# How a nanobody fits an archaeal Lrp/AsnC regulator

The surface covered by this nanobody ran from a helical face, across neighboring strands, to the loops beside them. It belonged to an archaeal transcriptional regulator of the Lrp/AsnC family, and it mixed hydrophobic side chains with polar groups and exposed backbone.

Target sequence: MAFEDLTEFETRLFEWIRQSDFEEVPWKAARAAKAFKVSVEEVNEALAALTSKIPHNIYVHYEDGAIRISAER

Starting nanobody: QVQLVESGGGLVQAGGSLRLSCAASGFTSSFGAMAWFRRAPGKEREFVAAIYLSIDYTFYTDSVKGRFTISRDHAKNTVSLQMNSLRPEDTAVYYCATLDDETDKRYWGQGTRVTVSA

The two are predicted to dock like this:
Amino acid sequence: MAFEDLTEFETRLFEWIRQSDFEEVPWKAARAAKAFKVSVEEVNEALAALTSKIPHNIYVHYEDGAIRISAER
Amino acid sequence: QVQLVESGGGLVQAGGSLRLSCAASGFTSSFGAMAWFRRAPGKEREFVAAIYLSIDYTFYTDSVKGRFTISRDHAKNTVSLQMNSLRPEDTAVYYCATLDDETDKRYWGQGTRVTVSA
Repeated sequence: MAFEDLTEFETRLFEWIRQSDFEEVPWKAARAAKAFKVSVEEVNEALAALTSKIPHNIYVHYEDGAIRISAER
Repeated sequence: QVQLVESGGGLVQAGGSLRLSCAASGFTSSFGAMAWFRRAPGKEREFVAAIYLSIDYTFYTDSVKGRFTISRDHAKNTVSLQMNSLRPEDTAVYYCATLDDETDKRYWGQGTRVTVSA
């Protein structure tokens, strides 16, 4: 399990996704960027790291007209 | 102006393969995903596959997993759908689409017809 390999921001983003209701709200990188006061590029880099380091704990799918992301420990 | 042009459709026997391509032009660098949808006669359009471009992450509807592969060519600004082990149920008009990551704006191509004969 590679949770130990997450940076501080990657960990914060994972927990934000896990605690958020994104299965009912479309995923938008800009929303996370605003919440953390970082760039969209920084959000996307962190999301790429999450999908690589903990691929079984991040679920990206399409539902009801939008991309959805959920996270589970 | 955003333009999407699909190609690669045709007639193929069940068990065969086709490769669809989507050429994209007129984009800024900000849209989040490219996707394939399909519409069979008398049915609603359904999601097939997508690639989240900023991270090159791919995902698929269950009925095509293991048979279809979405990919992109960074140099040609194209997205492709390799369709293997085709079934008559895969018969549809296939559409390429984008999702702008900052808005809900979605751009569509005109579609390419795929017919899979028994």

Numbering is sequential along each chain and follows no antibody scheme. All structures and binding changes were computed from modelled interfaces, and none was measured.

At the start, the binder's CDR2 loop lay across the target's helix at Asn44, Leu47 and Ala48 and its strand from Val60 to Tyr62. Framework residues Phe37 and Phe47 also met target Tyr62, while CDR3 reached target Lys28, Gly65 and Ile67. Each mutant was built from, and compared with, the best design so far, called the working design.

## The helical face and the CDR3 edge

I55Y, in CDR2, was predicted to bind far more weakly. The binder's Ile55 had rested against target Leu47 and Ala48, and the tyrosine mutant could not be placed reliably. That nonpolar patch may have had trouble accommodating a long side chain tipped with a hydroxyl.

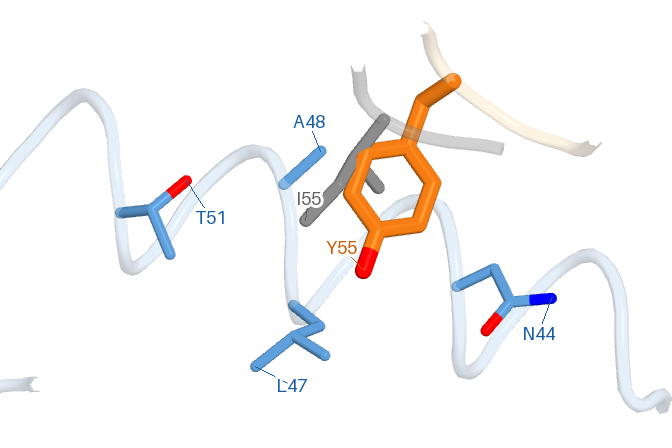
I55Y beside target Asn44, Leu47, Ala48 and Thr51, with the old side chain in gray, the new one in orange and target residues in blue. Throughout, dashed lines are the polar contacts of just the one model drawn; the discussion ignores those that don't recur across predictions.

Combining A33Y, Y57K and R106E, one mutation in each CDR, made predicted binding much weaker. Binder Ala33 had only grazed target Ile67, Tyr57 had covered target Thr51 and Val60, and Arg106 had hydrogen-bonded to the backbone of target Gly65. No dependable structure emerged. Added bulk, a lost ring or glutamate's inability to donate that hydrogen bond could each have contributed.

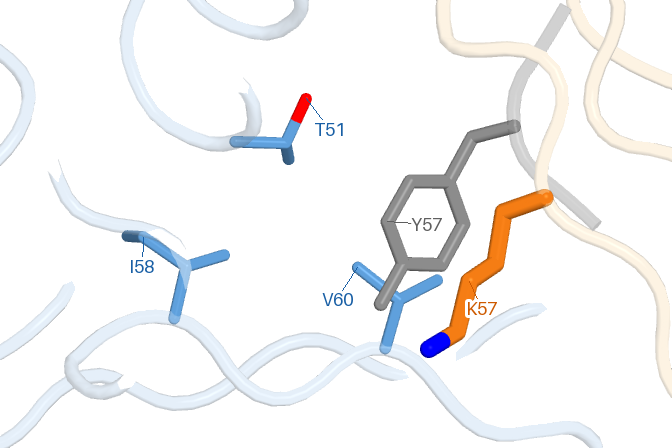
Y57K with target Thr51, Ile58 and Val60.

The mutant carrying Y57S, D104E and R106W was also predicted to bind far more weakly, and its placement was uncertain. Serine removed the ring at binder position 57, glutamate lengthened the acid that had formed a salt bridge with target Lys28, and tryptophan replaced the flexible arginine near target Gly65. Their effects could not be separated.

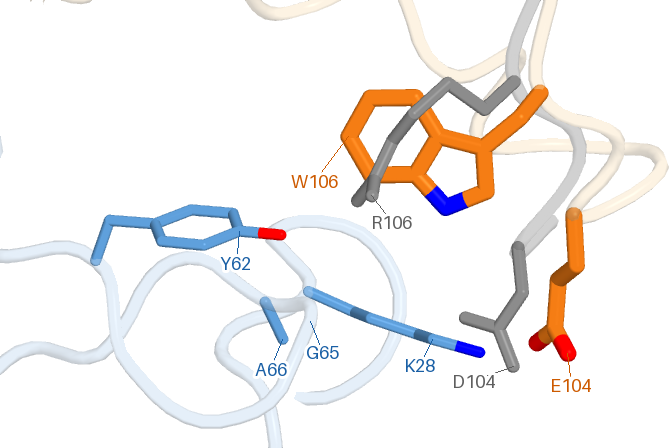
R106W and D104E, laid onto the earlier design's pose, near target Lys28, Tyr62, Gly65 and Ala66.

With S54L, Y57V and D104N together, modelled binding weakened sharply. Leucine could not reproduce binder Ser54's side-chain hydrogen bond to target Asn44, valine offered less surface than tyrosine, and asparagine lacked the charge that had paired with target Lys28. Without a trustworthy complex, all of these remained possible causes.

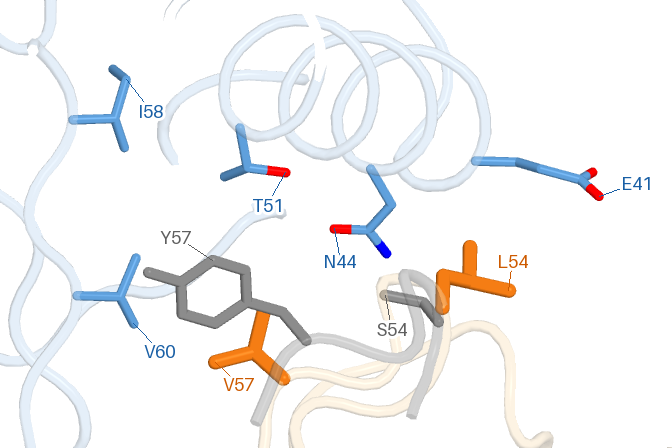
Y57V and S54L among target Glu41, Asn44, Thr51, Ile58 and Val60.

## The strands around Tyr62 and Ile67

L99F, in CDR3, was predicted to bind more weakly. Binder Leu99 had packed against target Ile67, whereas phenylalanine only brushed Gly65. The binder's Arg106 also lost its hydrogen bond to that glycine, although its Ala50 gained contact with target Tyr62. A branched side chain seemed to suit this spot better than a flat ring.

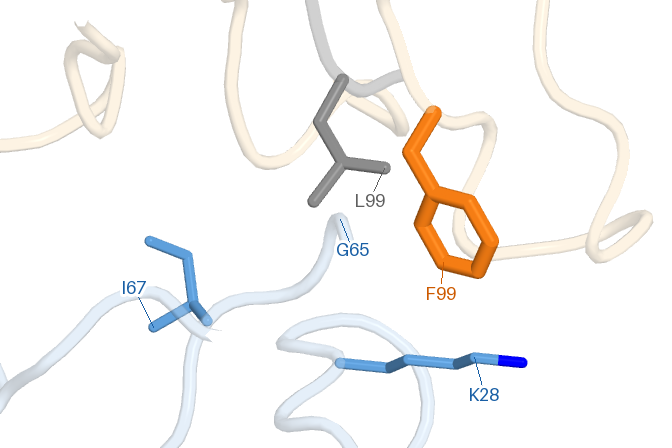
L99F near target Lys28, Gly65 and Ile67.

S54L, F59Y and D101F gave a mutant expected to bind far more weakly, with no reliable pose. Binder Phe59 had nestled among target Val60, His61, Tyr62 and Ile67, where an added hydroxyl might have been costly to bury. But the binder also lost Ser54's hydroxyl and gained a ring where Asp101 had skimmed target Trp27, Lys28 and Ala29. The starting sequence remained the working design.

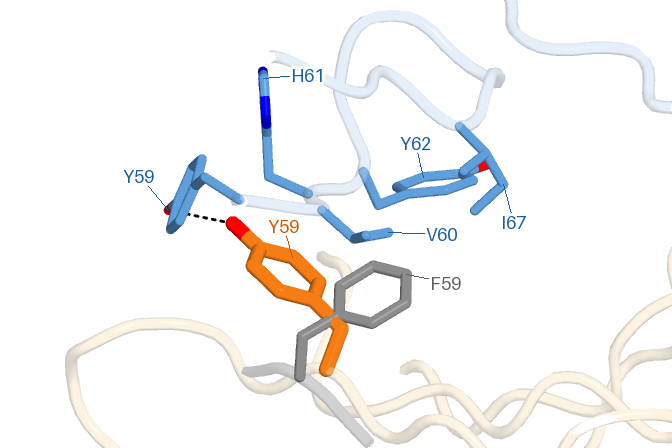
F59Y against target Tyr59, Val60, His61, Tyr62 and Ile67.

## The backbone at Ala29 and Gly65

G32D, in CDR1, was predicted to bind more tightly and became the working design. Binder Gly32 had made no steady contact, but aspartate leaned on target Ala29 and hydrogen-bonded to its backbone. Ala29 sat at the beginning of a helix, where free backbone NH groups often welcome a carboxylate, a likely reason for the gain. Binder Ala33 also settled against target Ile67, and binder Tyr52 against target Asn44.

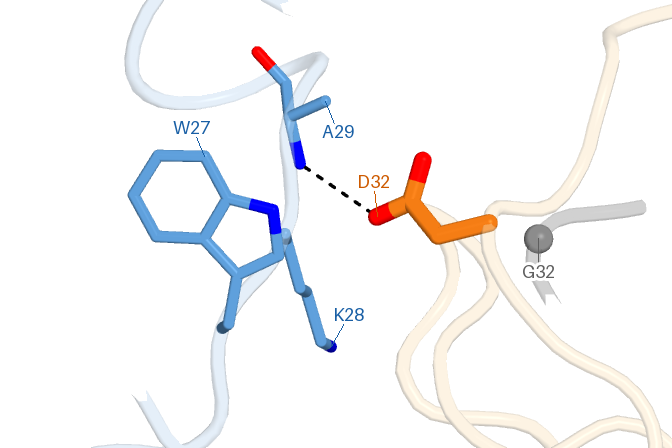
G32D next to target Trp27, Lys28 and Ala29.

R106Q left predicted binding about the same and was not kept. Glutamine gave up the CDR3 arginine's hydrogen bond to target Gly65 and only lightly touched Gly65 and Tyr62. Binder Leu99 lost its packing too, while binder Ala35, Phe37 and Ala50 gained contact with target Tyr62. These changes may have offset one another, and the hydrogen bond appeared dispensable.

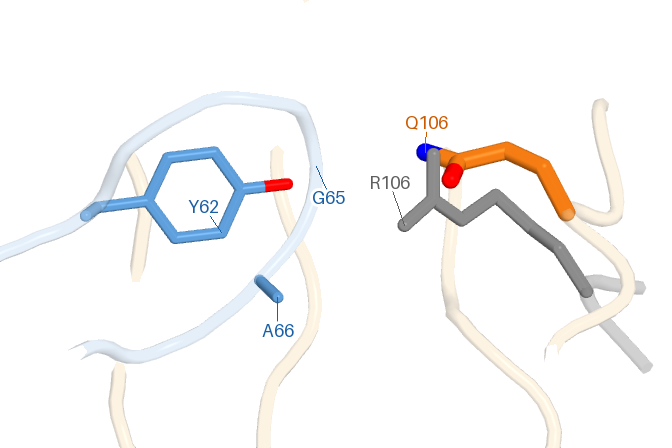
R106Q beside target Tyr62, Gly65 and Ala66.

## The hydrophobic center

L99F was tried again, now alongside Asp32, and was predicted to bind far more weakly. In this working design the leucine had touched both Tyr62 and Ile67 of the target. The mutant had no convincing pose, but the result agreed with the earlier preference for leucine.

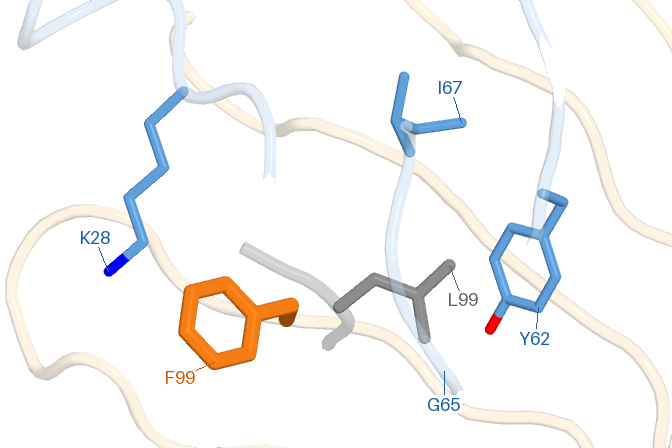
L99F with target Lys28, Tyr62, Gly65 and Ile67.

F59Y, D101R and D104L together produced much weaker predicted binding and an uncertain complex. Binder Asp101 had made a hydrogen bond through its backbone to target Lys28, and Asp104 had formed a salt bridge with the same lysine. Removing both acids and adding arginine may have repelled it, though the extra hydroxyl at binder position 59 was another suspect.

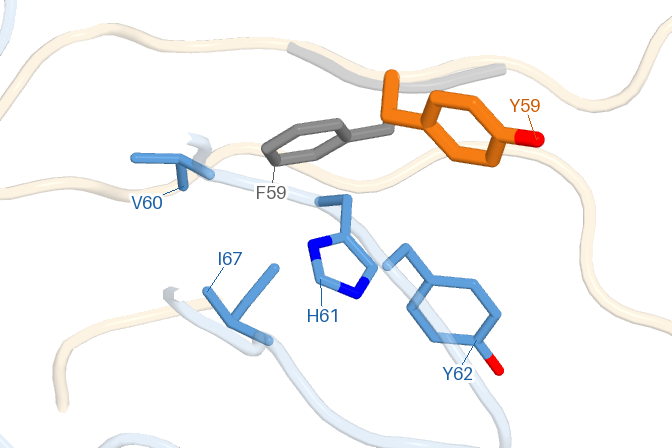
F59Y, laid onto the earlier design's pose, among target Val60, His61, Tyr62 and Ile67.

The CDR2 mutant Y52W was predicted to bind more weakly. Binder Tyr52 had hydrogen-bonded to target Trp27 and Asn44 while packing against them, Leu47 and Ile67. Tryptophan kept much of the packing and reached target Val60, but lost those hydrogen bonds. Binder Leu99 lost its contacts as well. New contacts elsewhere, with target Tyr62 and the Asp64 backbone, apparently did not compensate, suggesting that the tyrosine hydroxyl was useful here.

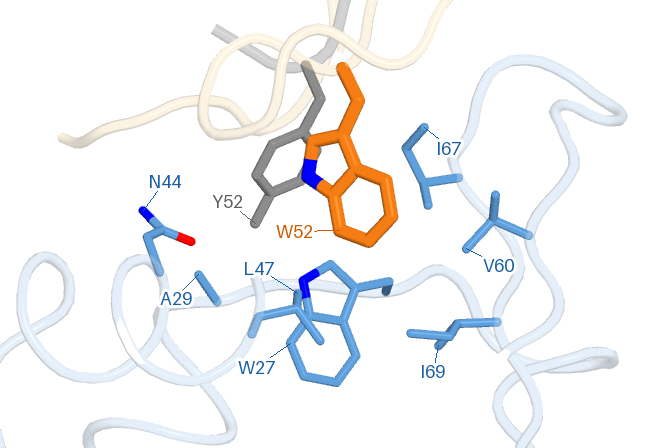
Y52W surrounded by target Trp27, Asn44, Leu47, Val60 and Ile67.

## Between Trp27 and Ile67

D32Y weakened predicted binding. Tyrosine lay against target Ile67 and abandoned the aspartate's contacts with Ala29, while binder Ala33 lost its own hold on Ile67. Binder Phe37 and Arg106 gained interactions with target Tyr62, but the small acid still seemed a better match for this position than a large ring.

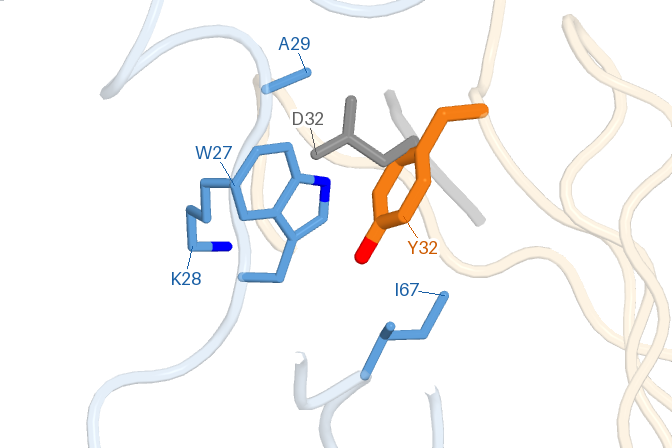
D32Y near target Trp27, Lys28, Ala29 and Ile67.

D101L, in CDR3, was predicted to bind more tightly and was carried forward with Asp32. The aspartate's backbone hydrogen bond to target Lys28 gave way to leucine packing against target Ile67. Binder Phe37 and Arg106 gained interactions with target Tyr62, and binder Ile55 with target Asn44. Better nonpolar burial may have outweighed the losses, which included the hydrogen bonds from binder Asp32 to target Ala29 and from binder Tyr52 to target Asn44.

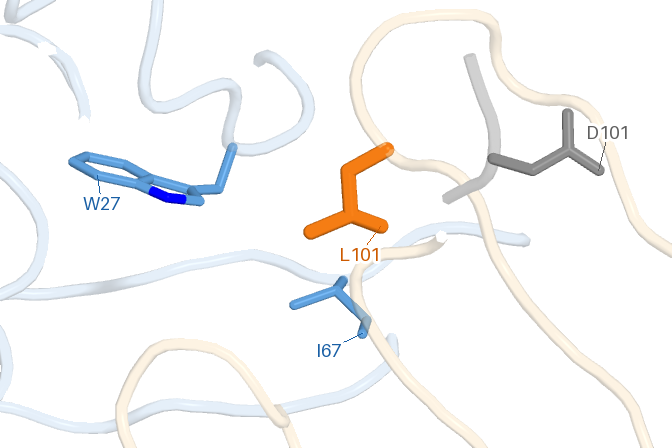
D101L with target Trp27 and Ile67, the old binder laid onto the new pose.

## The surface under CDR2

For F59W, the prediction was far weaker binding. Binder Phe59 had fitted against target Val60, His61, Tyr62 and Ile67, and no reliable arrangement was found with tryptophan. Because this mutation stood alone, it suggested that aromatic character was insufficient and that ring size or shape mattered.

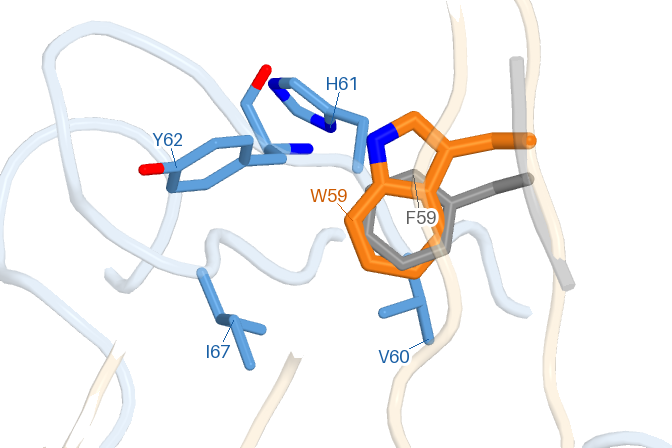
F59W against target Val60, His61, Tyr62 and Ile67.

S54T was predicted to bind about as tightly as the working design, which kept its serine. Binder Ser54 had rested on target Asn44, and threonine made only glancing contact with it. Either small hydroxyl-bearing residue seemed acceptable.

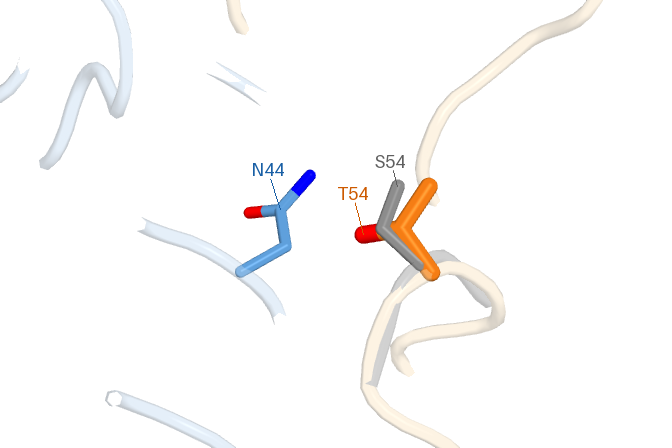
S54T beside target Asn44.

The combination of I55F, L101D and E102D was predicted to bind more tightly and became the working design. Binder Phe55 covered target Leu47 and Ala48 and reached Thr51 in place of Asn44. The restored Asp101 only skimmed the target, and Asp102 lost the contacts that Glu102 had made with target Lys28 and Ala29. Binder Asp104's salt bridge disappeared too, while binder Asp32 and Tyr52 regained their hydrogen bonds to target Ala29 and Asn44, respectively.

Phenylalanine's fit on the helix was a plausible contributor, which would point to the hydroxyl as the trouble in I55Y. However, the backgrounds differed and no mutant isolated I55F, so the gain belonged to the combination.

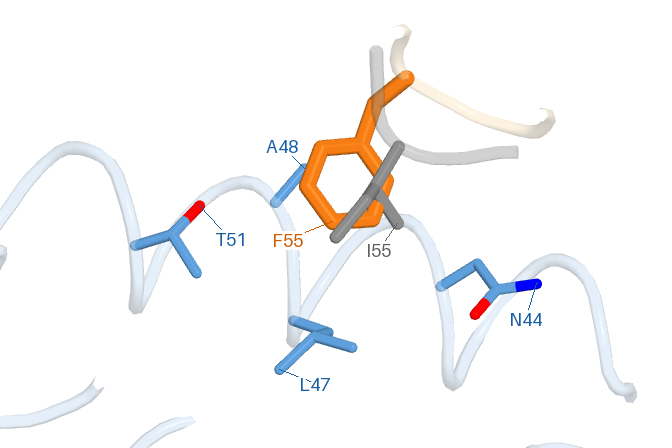
I55F with target Asn44, Leu47, Ala48 and Thr51.

## The whole interface

That mutant was the best overall. It differed from the start by G32D, I55F and E102D, had a confidently modelled interface, and was predicted to bind far more tightly than the starting nanobody.

Final nanobody: QVQLVESGGGLVQAGGSLRLSCAASGFTSSFDAMAWFRRAPGKEREFVAAIYLSFDYTFYTDSVKGRFTISRDHAKNTVSLQMNSLRPEDTAVYYCATLDDDTDKRYWGQGTRVTVSA

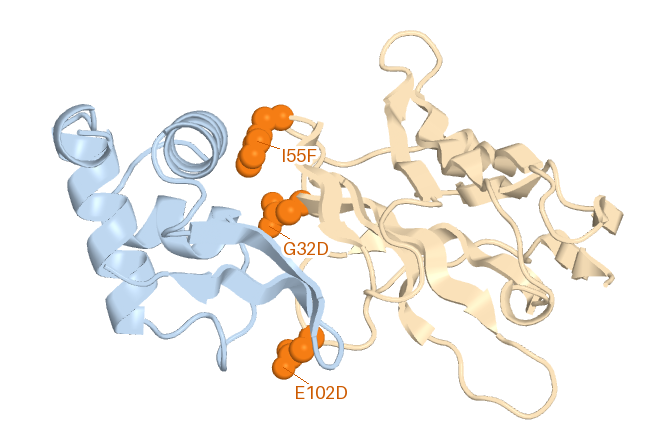
The whole final complex, with the target in pale blue, the binder in pale orange and side chains that differ from the start as orange spheres.

The predictions favored a binder with an aromatic CDR2 surface: Tyr52 hydrogen-bonding to target Trp27 and Asn44, a nonpolar residue such as Phe55 over target Leu47 and Ala48, Tyr57 on target Thr51 and Val60, and Phe59 along the target strand. Binder Phe37, Phe47 and Leu99 gathered around target Tyr62, with the leucine also covering Ile67. At the edge, a small acid at binder position 32 suited the backbone of target Ala29.

The binder tolerated threonine at 54 and glutamine at 106. Leucine at 101 helped as a single mutation, although the best design did without both it and the salt bridge to target Lys28. The predictions argued against tyrosine at binder positions 32 or 55, tryptophan at 52 or 59, and phenylalanine at 99. Replacing Tyr57 or introducing Tyr59 also looked risky, though those mutations were only seen in combinations.